Scientist: The target is a YheU family protein from Pseudomonadaceae. The site combines its N-terminal stretch, nearby helices, a patch of strands and its C-terminal tail.

The target sequence is: MLIPHTLLDPEIFQRMLEDFVTRDGTDNGYDATLEQRVERLRRLIERGEVLIVFHPETGDTSLSHRRDVPPELLREASDD

The starting design, a 73-residue minibinder, is: NKEEREERTLRNFIILADAITKEKKPSKYVIKLAKVVLGSAIEFYKSTKDPKLRKILKKIIIKLIIFLKKFLQ

Structure prediction before any mutation:
Amino acid sequence: MLIPHTLLDPEIFQRMLEDFVTRDGTDNGYDATLEQRVERLRRLIERGEVLIVFHPETGDTSLSHRRDVPPELLREASDD
Amino acid sequence: NKEEREERTLRNFIILADAITKEKKPSKYVIKLAKVVLGSAIEFYKSTKDPKLRKILKKIIIKLIIFLKKFLQ
């Protein structure tokens, strides 16, 4: 189920993004700091290109590109 | 390791429960999300044996139940 990023307080959203970047291990040790990677991820989520997905089976939260999300979830989140 | 995964899962439930229950006028979608998160938290509570985790999960579950009772009428 999709979690709207606007539901999260900015401080909590920032911490969640930091946890995703650290957990993902995307640090190749090259040219992007933690702060730069978090900012990039934040922009993608704010633009709707990356979505926050809750998995009730495990209680986990993950990130998915919009193109990889089932259309039903996208419609469900917009049926407000 | 398993202990780190359980702590991360618990932290995720804390974050979601806090975000959901802060909504003063929750949308229909947020109410549905609350029900889904509640069901998932109950299942996690049943599967974990650590007394510290169970204590915190019980608080999360009660918080979500109180929220839902407020908006299901």
């Amino acid at each position: 189920m999709l979690i709207p990023h606007t539901l999260l307080d900015p401080e909590i959203f920032q911490r969640m993004l930091e946890d995703f970047v650290t957990r993902d291990g995307t640090d190749n040790g090259y040219d992007a700091t933690l702060e730069q990677r978090v900012e990039r991820l934040r922009r993608l989520i704010e633009r709707g290109e990356v979505l926050i997905v809750f998995h009730p089976e495990t209680g986990d939260t993950s990130l998915s590109h919009r193109r990889d999300v089932p259309p039903e979830l996208l419609r469900e989140a917009s049926d407000d | 390791n398993k202990e780190e995964r359980e702590e991360r899962t618990l932290r995720n439930f804390i974050i979601l429960a806090d975000a959901i229950t802060k909504e003063k006028k929750p949308s229909k979608y947020v109410i549905k999300l609350a029900k889904v998160v509640l069901g998932s938290a109950i299942e996690f509570y049943k599967s974990t044996k650590d007394p510290k985790l169970r204590k915190i999960l019980k608080k999360i579950i009660i918080k979500l139940i109180i929220f839902l009772k407020k908006f299901l009428q």

Colleague: The binder's first helix lies against target Leu7, Ile12, Phe54 and Gly59, while its second meets target Met1, Phe54, Pro56 and Glu76. All structures and binding effects here are computed, and would need experiments to confirm them.

Scientist: Briefly, what does the first round, T9I+L16Y, do to binding?

Colleague: It is predicted to improve it. Both mutations are in the binder's first helix. Tyr16 keeps leucine's packing on target Ile3 and Phe54, reaches Met16 and Thr61, and hydrogen-bonds to Thr61. A ring with a polar tip plausibly suits this greasy patch with a hydroxyl at its edge. Binder Ile9 trades a hydrogen bond to target Asp60 for packing, and binder Arg8 gains a salt bridge to that aspartate. Neither mutation can be credited alone, and both enter the running best.

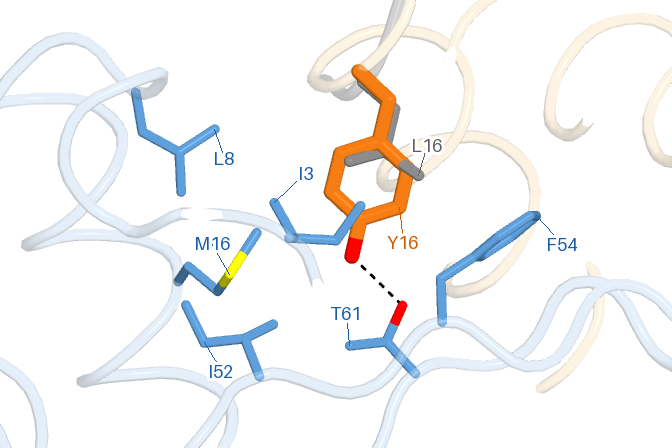
L16Y near target Ile3, Met16, Phe54 and Thr61, with the old side chain gray, the new one orange and target residues blue. Throughout, dashed lines are the polar contacts of just the one model drawn; only those that persist from model to model count as bonds in the text.

Scientist: Predict the consequence of Y29K+L33R for target engagement.

Colleague: Probably much weaker engagement. In the second helix, binder Tyr29 rests against target Met1, Pro4, Glu76 and Ala77 and hydrogen-bonds to the Leu2 backbone. Lysine keeps only Glu76 of these, while binder Arg33 loses leucine's contact with target Ile3. The new side chains pair with target Asp79 and Asp80, but salt bridges to the tail apparently cannot replace the original fit.

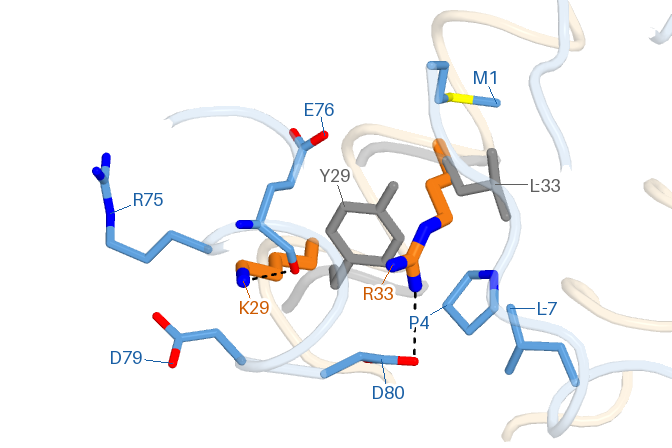
Y29K+L33R with target Met1, Pro4, Glu76, Asp79 and Asp80.

Scientist: Does I15F+K28L improve binding to the target?

Colleague: No, predicted binding gets worse. Binder Phe15 keeps isoleucine's contacts with target Ile12 and Met16 and adds target Arg15. Binder position 28 only grazes target Asp80 either way. A hydrogen bond from binder Asn12 to target Thr61 disappears, but the contacts do not clearly explain the decline.

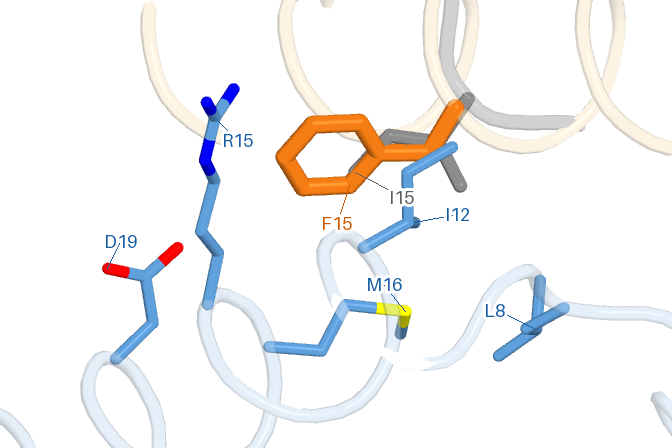
I15F beside target Ile12, Arg15 and Met16.

Scientist: Does the I9K+S40M variant retain, exceed or fall short of the binding of the running best?

Colleague: It is expected to fall far short. Binder Met40 still sits against target Phe54 and Pro56, but lacks the serine hydroxyl that bonded to the Pro56 backbone. Binder Lys9 gains a hydrogen bond to the target's Thr58 backbone and stops packing against Asp60, which also loses its salt bridge with binder Arg8. Either mutation could be responsible.

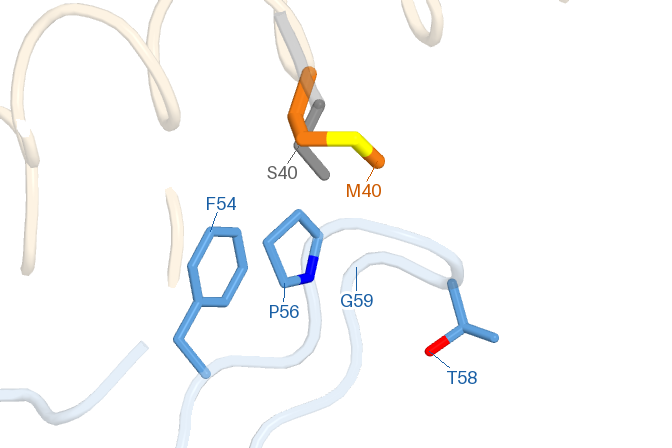
S40M beside target Phe54 and Pro56.

Scientist: In brief, V30K+L33F and binding?

Colleague: The pair greatly impairs it, as modelled. Binder Lys30 leans on target Leu7, which valine hardly reached, and binder Phe33 adds target Leu7 and Phe54 to leucine's partners, Met1 and Ile3. However, binder Asn12, Ile15 and Glu23 lose their links to target Thr61, Met16 and Leu7, respectively. Extra bulk on the second helix may unseat neighbouring parts of the interface.

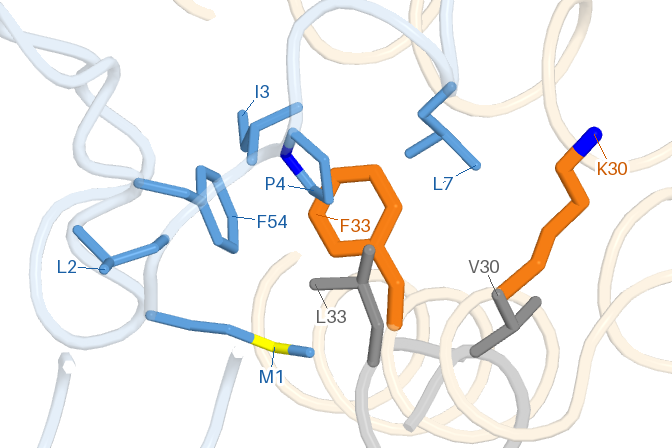
V30K+L33F with target Met1, Ile3, Leu7 and Phe54.

Scientist: What do you predict for engagement with R8K+I15M+I20V+K32G?

Colleague: Probably far weaker engagement, with no reliable bound arrangement to inspect. In the running best, binder Arg8 pairs with target Asp60, binder Ile15 covers target Ile12 and Met16, and binder Ile20 skims target Leu7. Binder Lys32 touches target Met1 and pairs with Glu76. Glycine removes that side chain and may loosen the helix, though its share of the loss is unknown.

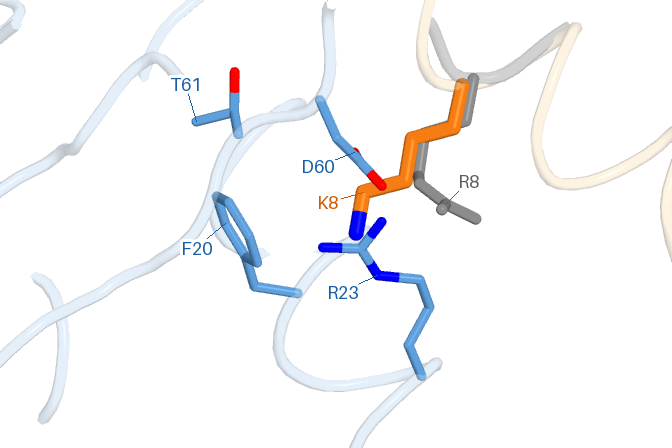
R8K laid onto the earlier design's pose, near target Arg23 and Asp60.

Scientist: Does R8H+K28A improve binding?

Colleague: No, it makes computed binding worse. Binder His8 replaces a close approach of like charges with a hydrogen bond to target Arg23, but gives up the salt bridge to Asp60. Binder Ala28 loses lysine's faint contact with target Asp80. Removing positive charges near these acidic residues may cost more than easing the repulsion returns.

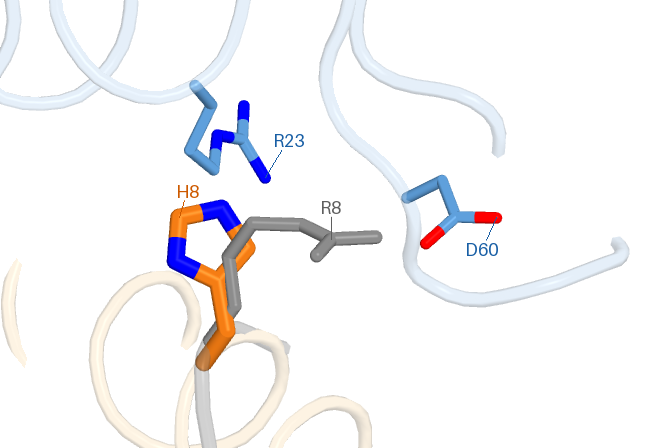
R8H with target Arg23 and Asp60.

Scientist: Determine whether R8Y+I15Y+Y16F+L33Y matches, exceeds or falls short of the running best.

Colleague: It falls far short in predicted binding, and its placement is uncertain. Binder Phe16 lacks the hydroxyl that bonded to target Thr61, and binder Tyr8 cannot form a salt bridge with target Asp60. Tyrosines at binder positions 15 and 33 might crowd the surfaces around target Ile12 and Met1, where smaller side chains sat.

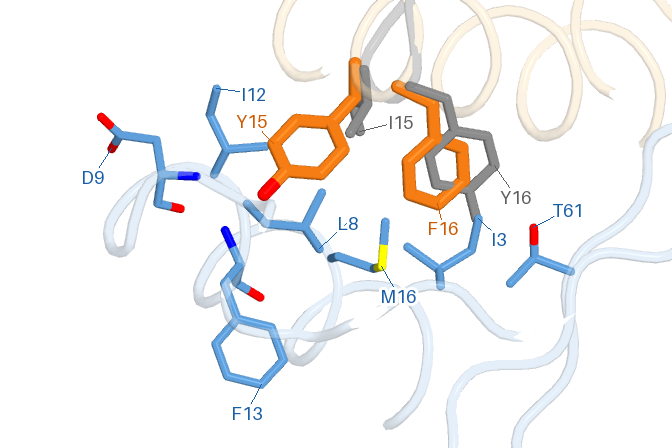
I15Y+Y16F overlaid on the earlier pose, near target Ile3, Ile12, Met16 and Thr61.

Scientist: Briefly, how does I9L+Y16V+Y29V+K32N affect binding?

Colleague: It is predicted to impair it severely, and no dependable complex emerges. Valines at binder positions 16 and 29 are probably too short to cover what the tyrosines did, around target Phe54 and Pro4. Binder Asn32 also lacks the charge that paired with target Glu76, and binder Leu9 reshapes the side chain facing target Gly59. These effects cannot be separated.

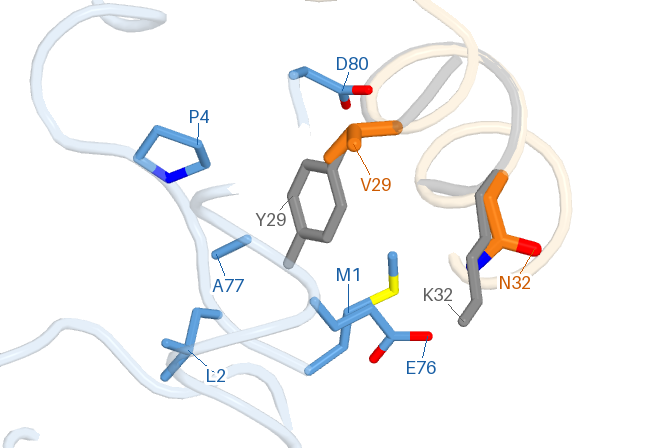
Y29V+K32N placed on the earlier pose, near target Met1, Pro4 and Glu76.

Scientist: Predict what A19L+K28N+Y29R+V37L does to engagement.

Colleague: Probably weakens it greatly, leaving the new contacts unresolved. Binder Ala19 and Val37 already meet target Leu7 and Phe54, respectively, so leucines may overfill those spaces. Binder Arg29 puts a flexible, charged chain where a ring lay between the target's two ends. Binder Lys28 had little contact to lose.

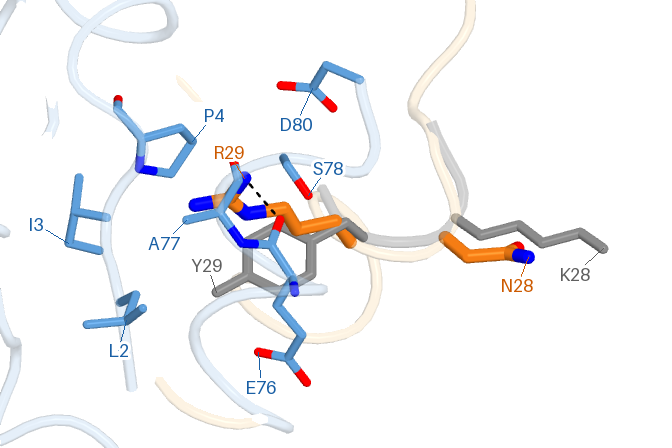
K28N+Y29R with target Leu2, Pro4, Glu76 and Asp80.

Scientist: Is binding improved by N12D+S40A?

Colleague: No, it is expected to be much worse, and the binder cannot be placed with confidence. Binder Ala40 cannot make serine's side-chain hydrogen bond to the target's Pro56 backbone. Binder Asn12 bonded to target Thr61, and aspartate there might be repelled by the target's neighbouring Asp60. Small polar groups seem to matter, though this round cannot say which.

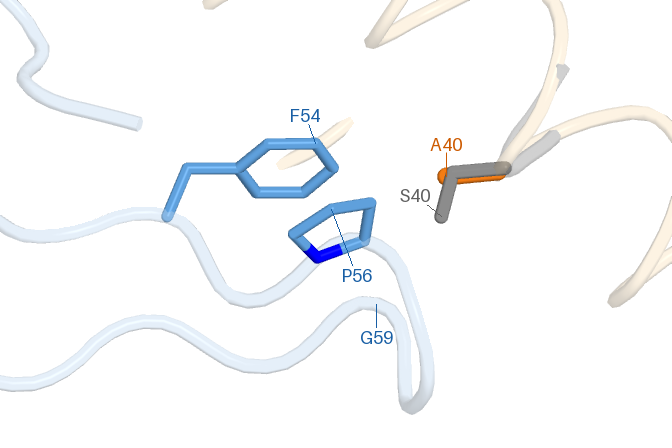
S40A laid onto the earlier pose, beside target Phe54, Pro56 and Gly59.

Scientist: Does F13N+Y16S retain, exceed or fall short of the running best's binding?

Colleague: It falls far short in the prediction. Binder Phe13 lay against target Phe54 and Gly59, and binder Tyr16 against target Ile3, Met16, Phe54 and Thr61. Neither small polar replacement holds a lasting contact, and the binder sits differently. Stripping both rings probably leaves too little to cover this hydrophobic patch.

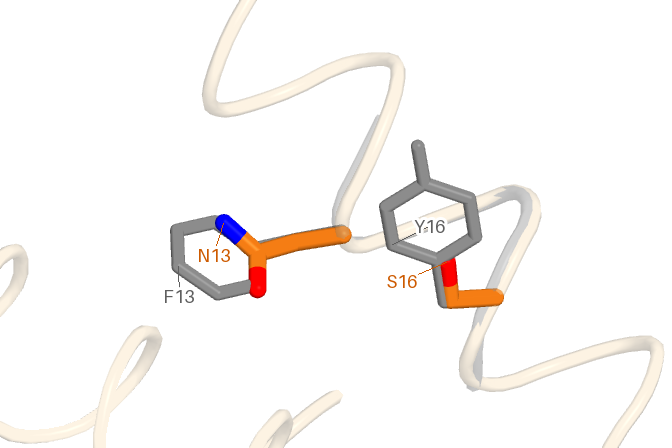
F13N+Y16S with the old binder laid onto the new pose and no target residue near enough to draw.

Scientist: In short, I9S+Y16S+S27R+Y29R and binding?

Colleague: The set sharply impairs modelled binding, with no trustworthy arrangement of the chains. The serines offer little surface where binder Ile9 met target Gly59 and binder Tyr16 met target Phe54. Arginines at binder positions 27, in the loop, and 29 could in principle pair with the target's acidic tail, but apparently do not compensate.

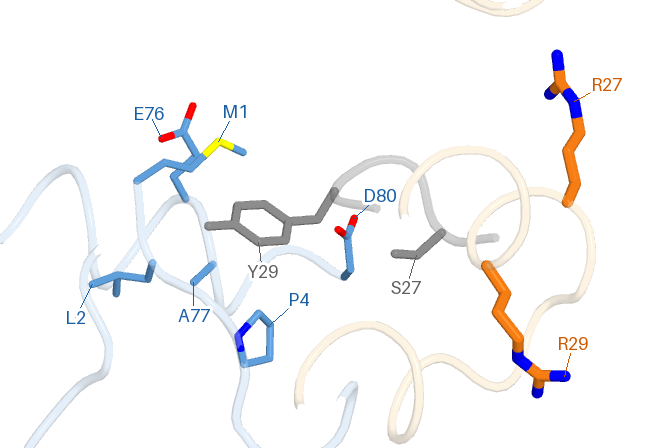
S27R+Y29R overlaid on the earlier pose, near target Met1, Pro4, Glu76 and Asp80.

Scientist: What consequence do you expect from I9S+V36E?

Colleague: Probably weaker engagement. Binder Ser9 only brushes target Gly59 and Asp60, where isoleucine packed, and binder Arg8 loses its salt bridge. In the second helix, binder Glu36 keeps valine's contacts with target Met1 and Pro56 but loses Phase54. A carboxylate is likely a poor match for those nonpolar neighbours, though the serine may contribute too.

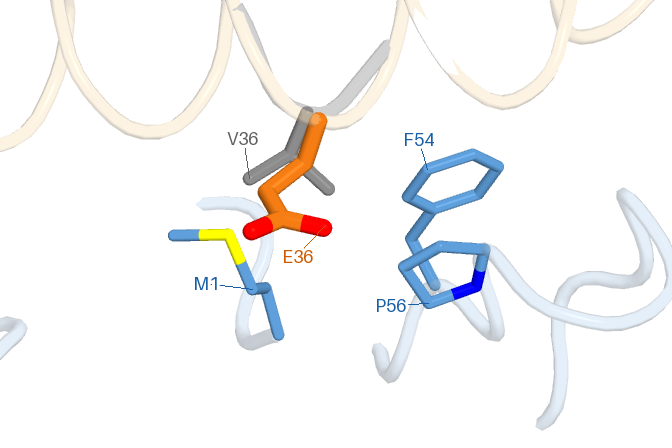
V36E with target Met1, Phe54 and Pro56.

Scientist: Does E3Q+R11K+V36A+F71A improve binding to the target?

Colleague: Yes, by the prediction, and all four join the running best. Binder Lys11 keeps arginine's salt bridge to target Asp19. Binder Ala36 still touches target Pro56 but lets go of Met1 and Phe54. Binder positions 3 and 71, in the first and third helices, have no stable target contact before or after. Binder Arg5 gains a hydrogen bond to the target's Thr58 backbone, while binder Arg8, Asn12 and Phe13 lose interactions with target Asp60, Thr61 and Gly59, respectively. The contacts do not readily explain the gain.

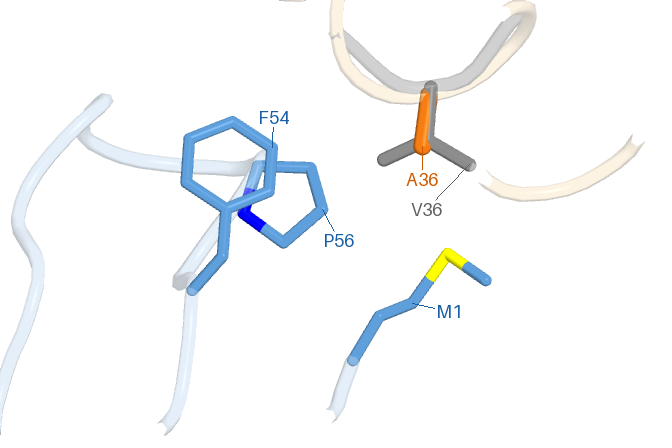
V36A with target Met1, Phe54 and Pro56.

Scientist: Determine whether R5H+N12L retains, exceeds or falls short of that design's binding.

Colleague: It is computed to fall far short, without a credible bound structure. Binder Arg5 both bonds to the target's Thr58 backbone and pairs with Asp60, and the shorter, mostly neutral histidine probably cannot do both. Binder Asn12 now only skirts target Met16 and Thr61, but leucine could still fit badly there.

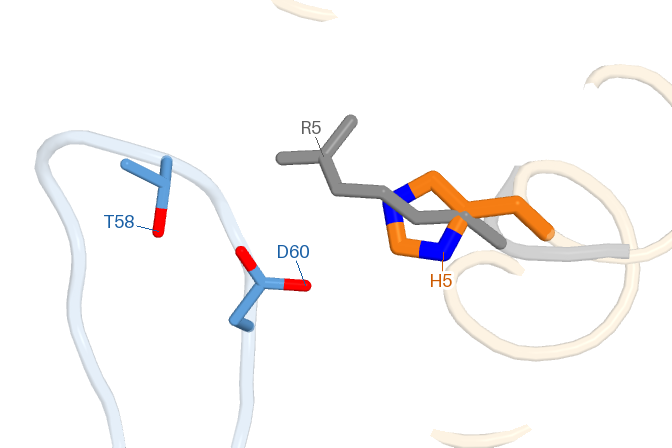
R5H placed on the earlier pose, near target Thr58 and Asp60.

Scientist: Briefly, what about N12D+Y16L+V30I+S40A?

Colleague: It heavily impairs predicted binding, and the new contacts cannot be assigned. Binder Leu16 and Ala40 lack the hydroxyls that bonded to target Thr61 and the Pro56 backbone. Binder Asp12 adds negative charge, while binder Ile30 enlarges a residue that scarcely reached target Leu7. N12D and S40A again come together, so neither can be blamed alone.

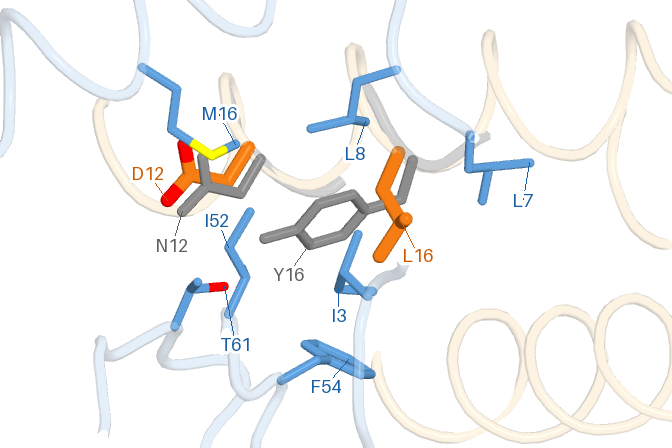
N12D+Y16L laid onto the earlier pose, near target Ile3, Met16, Phe54 and Thr61.

Scientist: Predict the consequence of F13Q+K32R+I62K+I66A for engagement.

Colleague: Probably no real change, so the running best stays as it is. Binder Gln13 gives up the ring's contact with target Phe54. Binder Arg32 keeps the salt bridge to target Glu76 but loses lysine's packing there and on Met1. Binder positions 62 and 66, in the third helix, make no steady contact either way. Phe13 thus looks replaceable here, which hints that Y16S mattered more in F13N+Y16S.

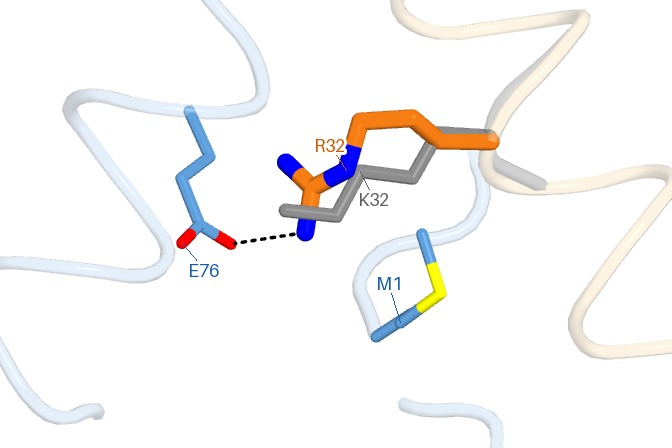
K32R with target Met1 and Glu76.

Scientist: Does I9R+Y29G improve binding?

Colleague: No, it makes modelled binding far worse. Binder Gly29 loses all of tyrosine's contacts, from target Met1, Leu2 and Pro4 to Glu76 and Ala77, and makes only a backbone hydrogen bond to Asp80. Binder Arg9 pairs with target Asp60 and bonds to the Thr58 backbone, but binder Arg5 loses its own bond there. The missing ring is a plausible cause, though it is not isolated.

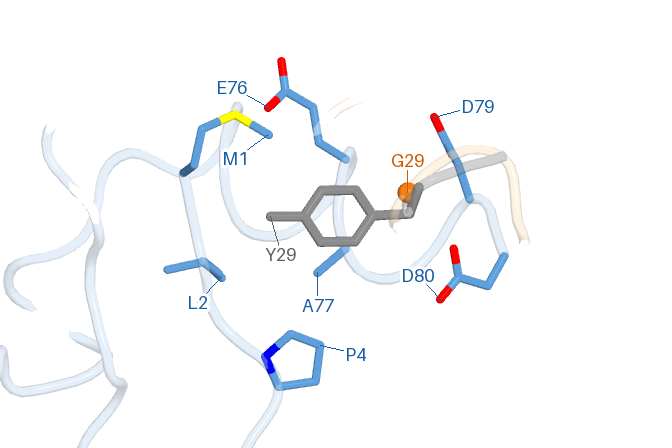
Y29G with target Met1, Leu2, Pro4, Glu76, Ala77 and Asp80.

Scientist: Which design is best overall?

Colleague: The one carrying T9I+L16Y and E3Q+R11K+V36A+F71A. Its predicted binding is far better than the starting design's, and its interface is modelled with confidence.

Its sequence is: NKQEREERILKNFIIYADAITKEKKPSKYVIKLAKAVLGSAIEFYKSTKDPKLRKILKKIIIKLIIFLKKALQ

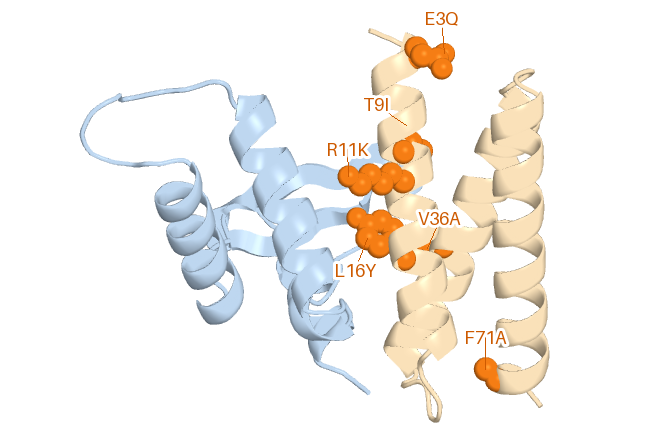
The whole final complex, with the target pale blue, the binder pale orange and side chains that differ from the start as orange spheres.

Scientist: What does this target want from a binder?

Colleague: The mutations came in groups, so individual roles are inferred. The predictions favor tyrosines at binder positions 16 and 29. The first covers target Ile3, Met16 and Phe54 while bonding to Thr61, and the second spans the target's two ends. Every variant that replaces either tyrosine fares much worse.

Around them, the predictions favor aliphatic side chains: binder Ile9 on target Gly59, binder Ile15 on target Ile12, binder Leu33 on target Met1, and a small residue such as binder Ala36 on target Pro56. They also favor keeping binder Ser40 for the target's Pro56 backbone, and positive charges at binder positions 5, 11 and 32 for target Asp60, Asp19 and Glu76, respectively.

Binder Phe13 and the third-helix positions tried appear more tolerant. The predictions disfavor combinations that put aromatic rings at binder positions 15 or 33, add acids at 12 or 36, or trade the tyrosines' packing for charged side chains.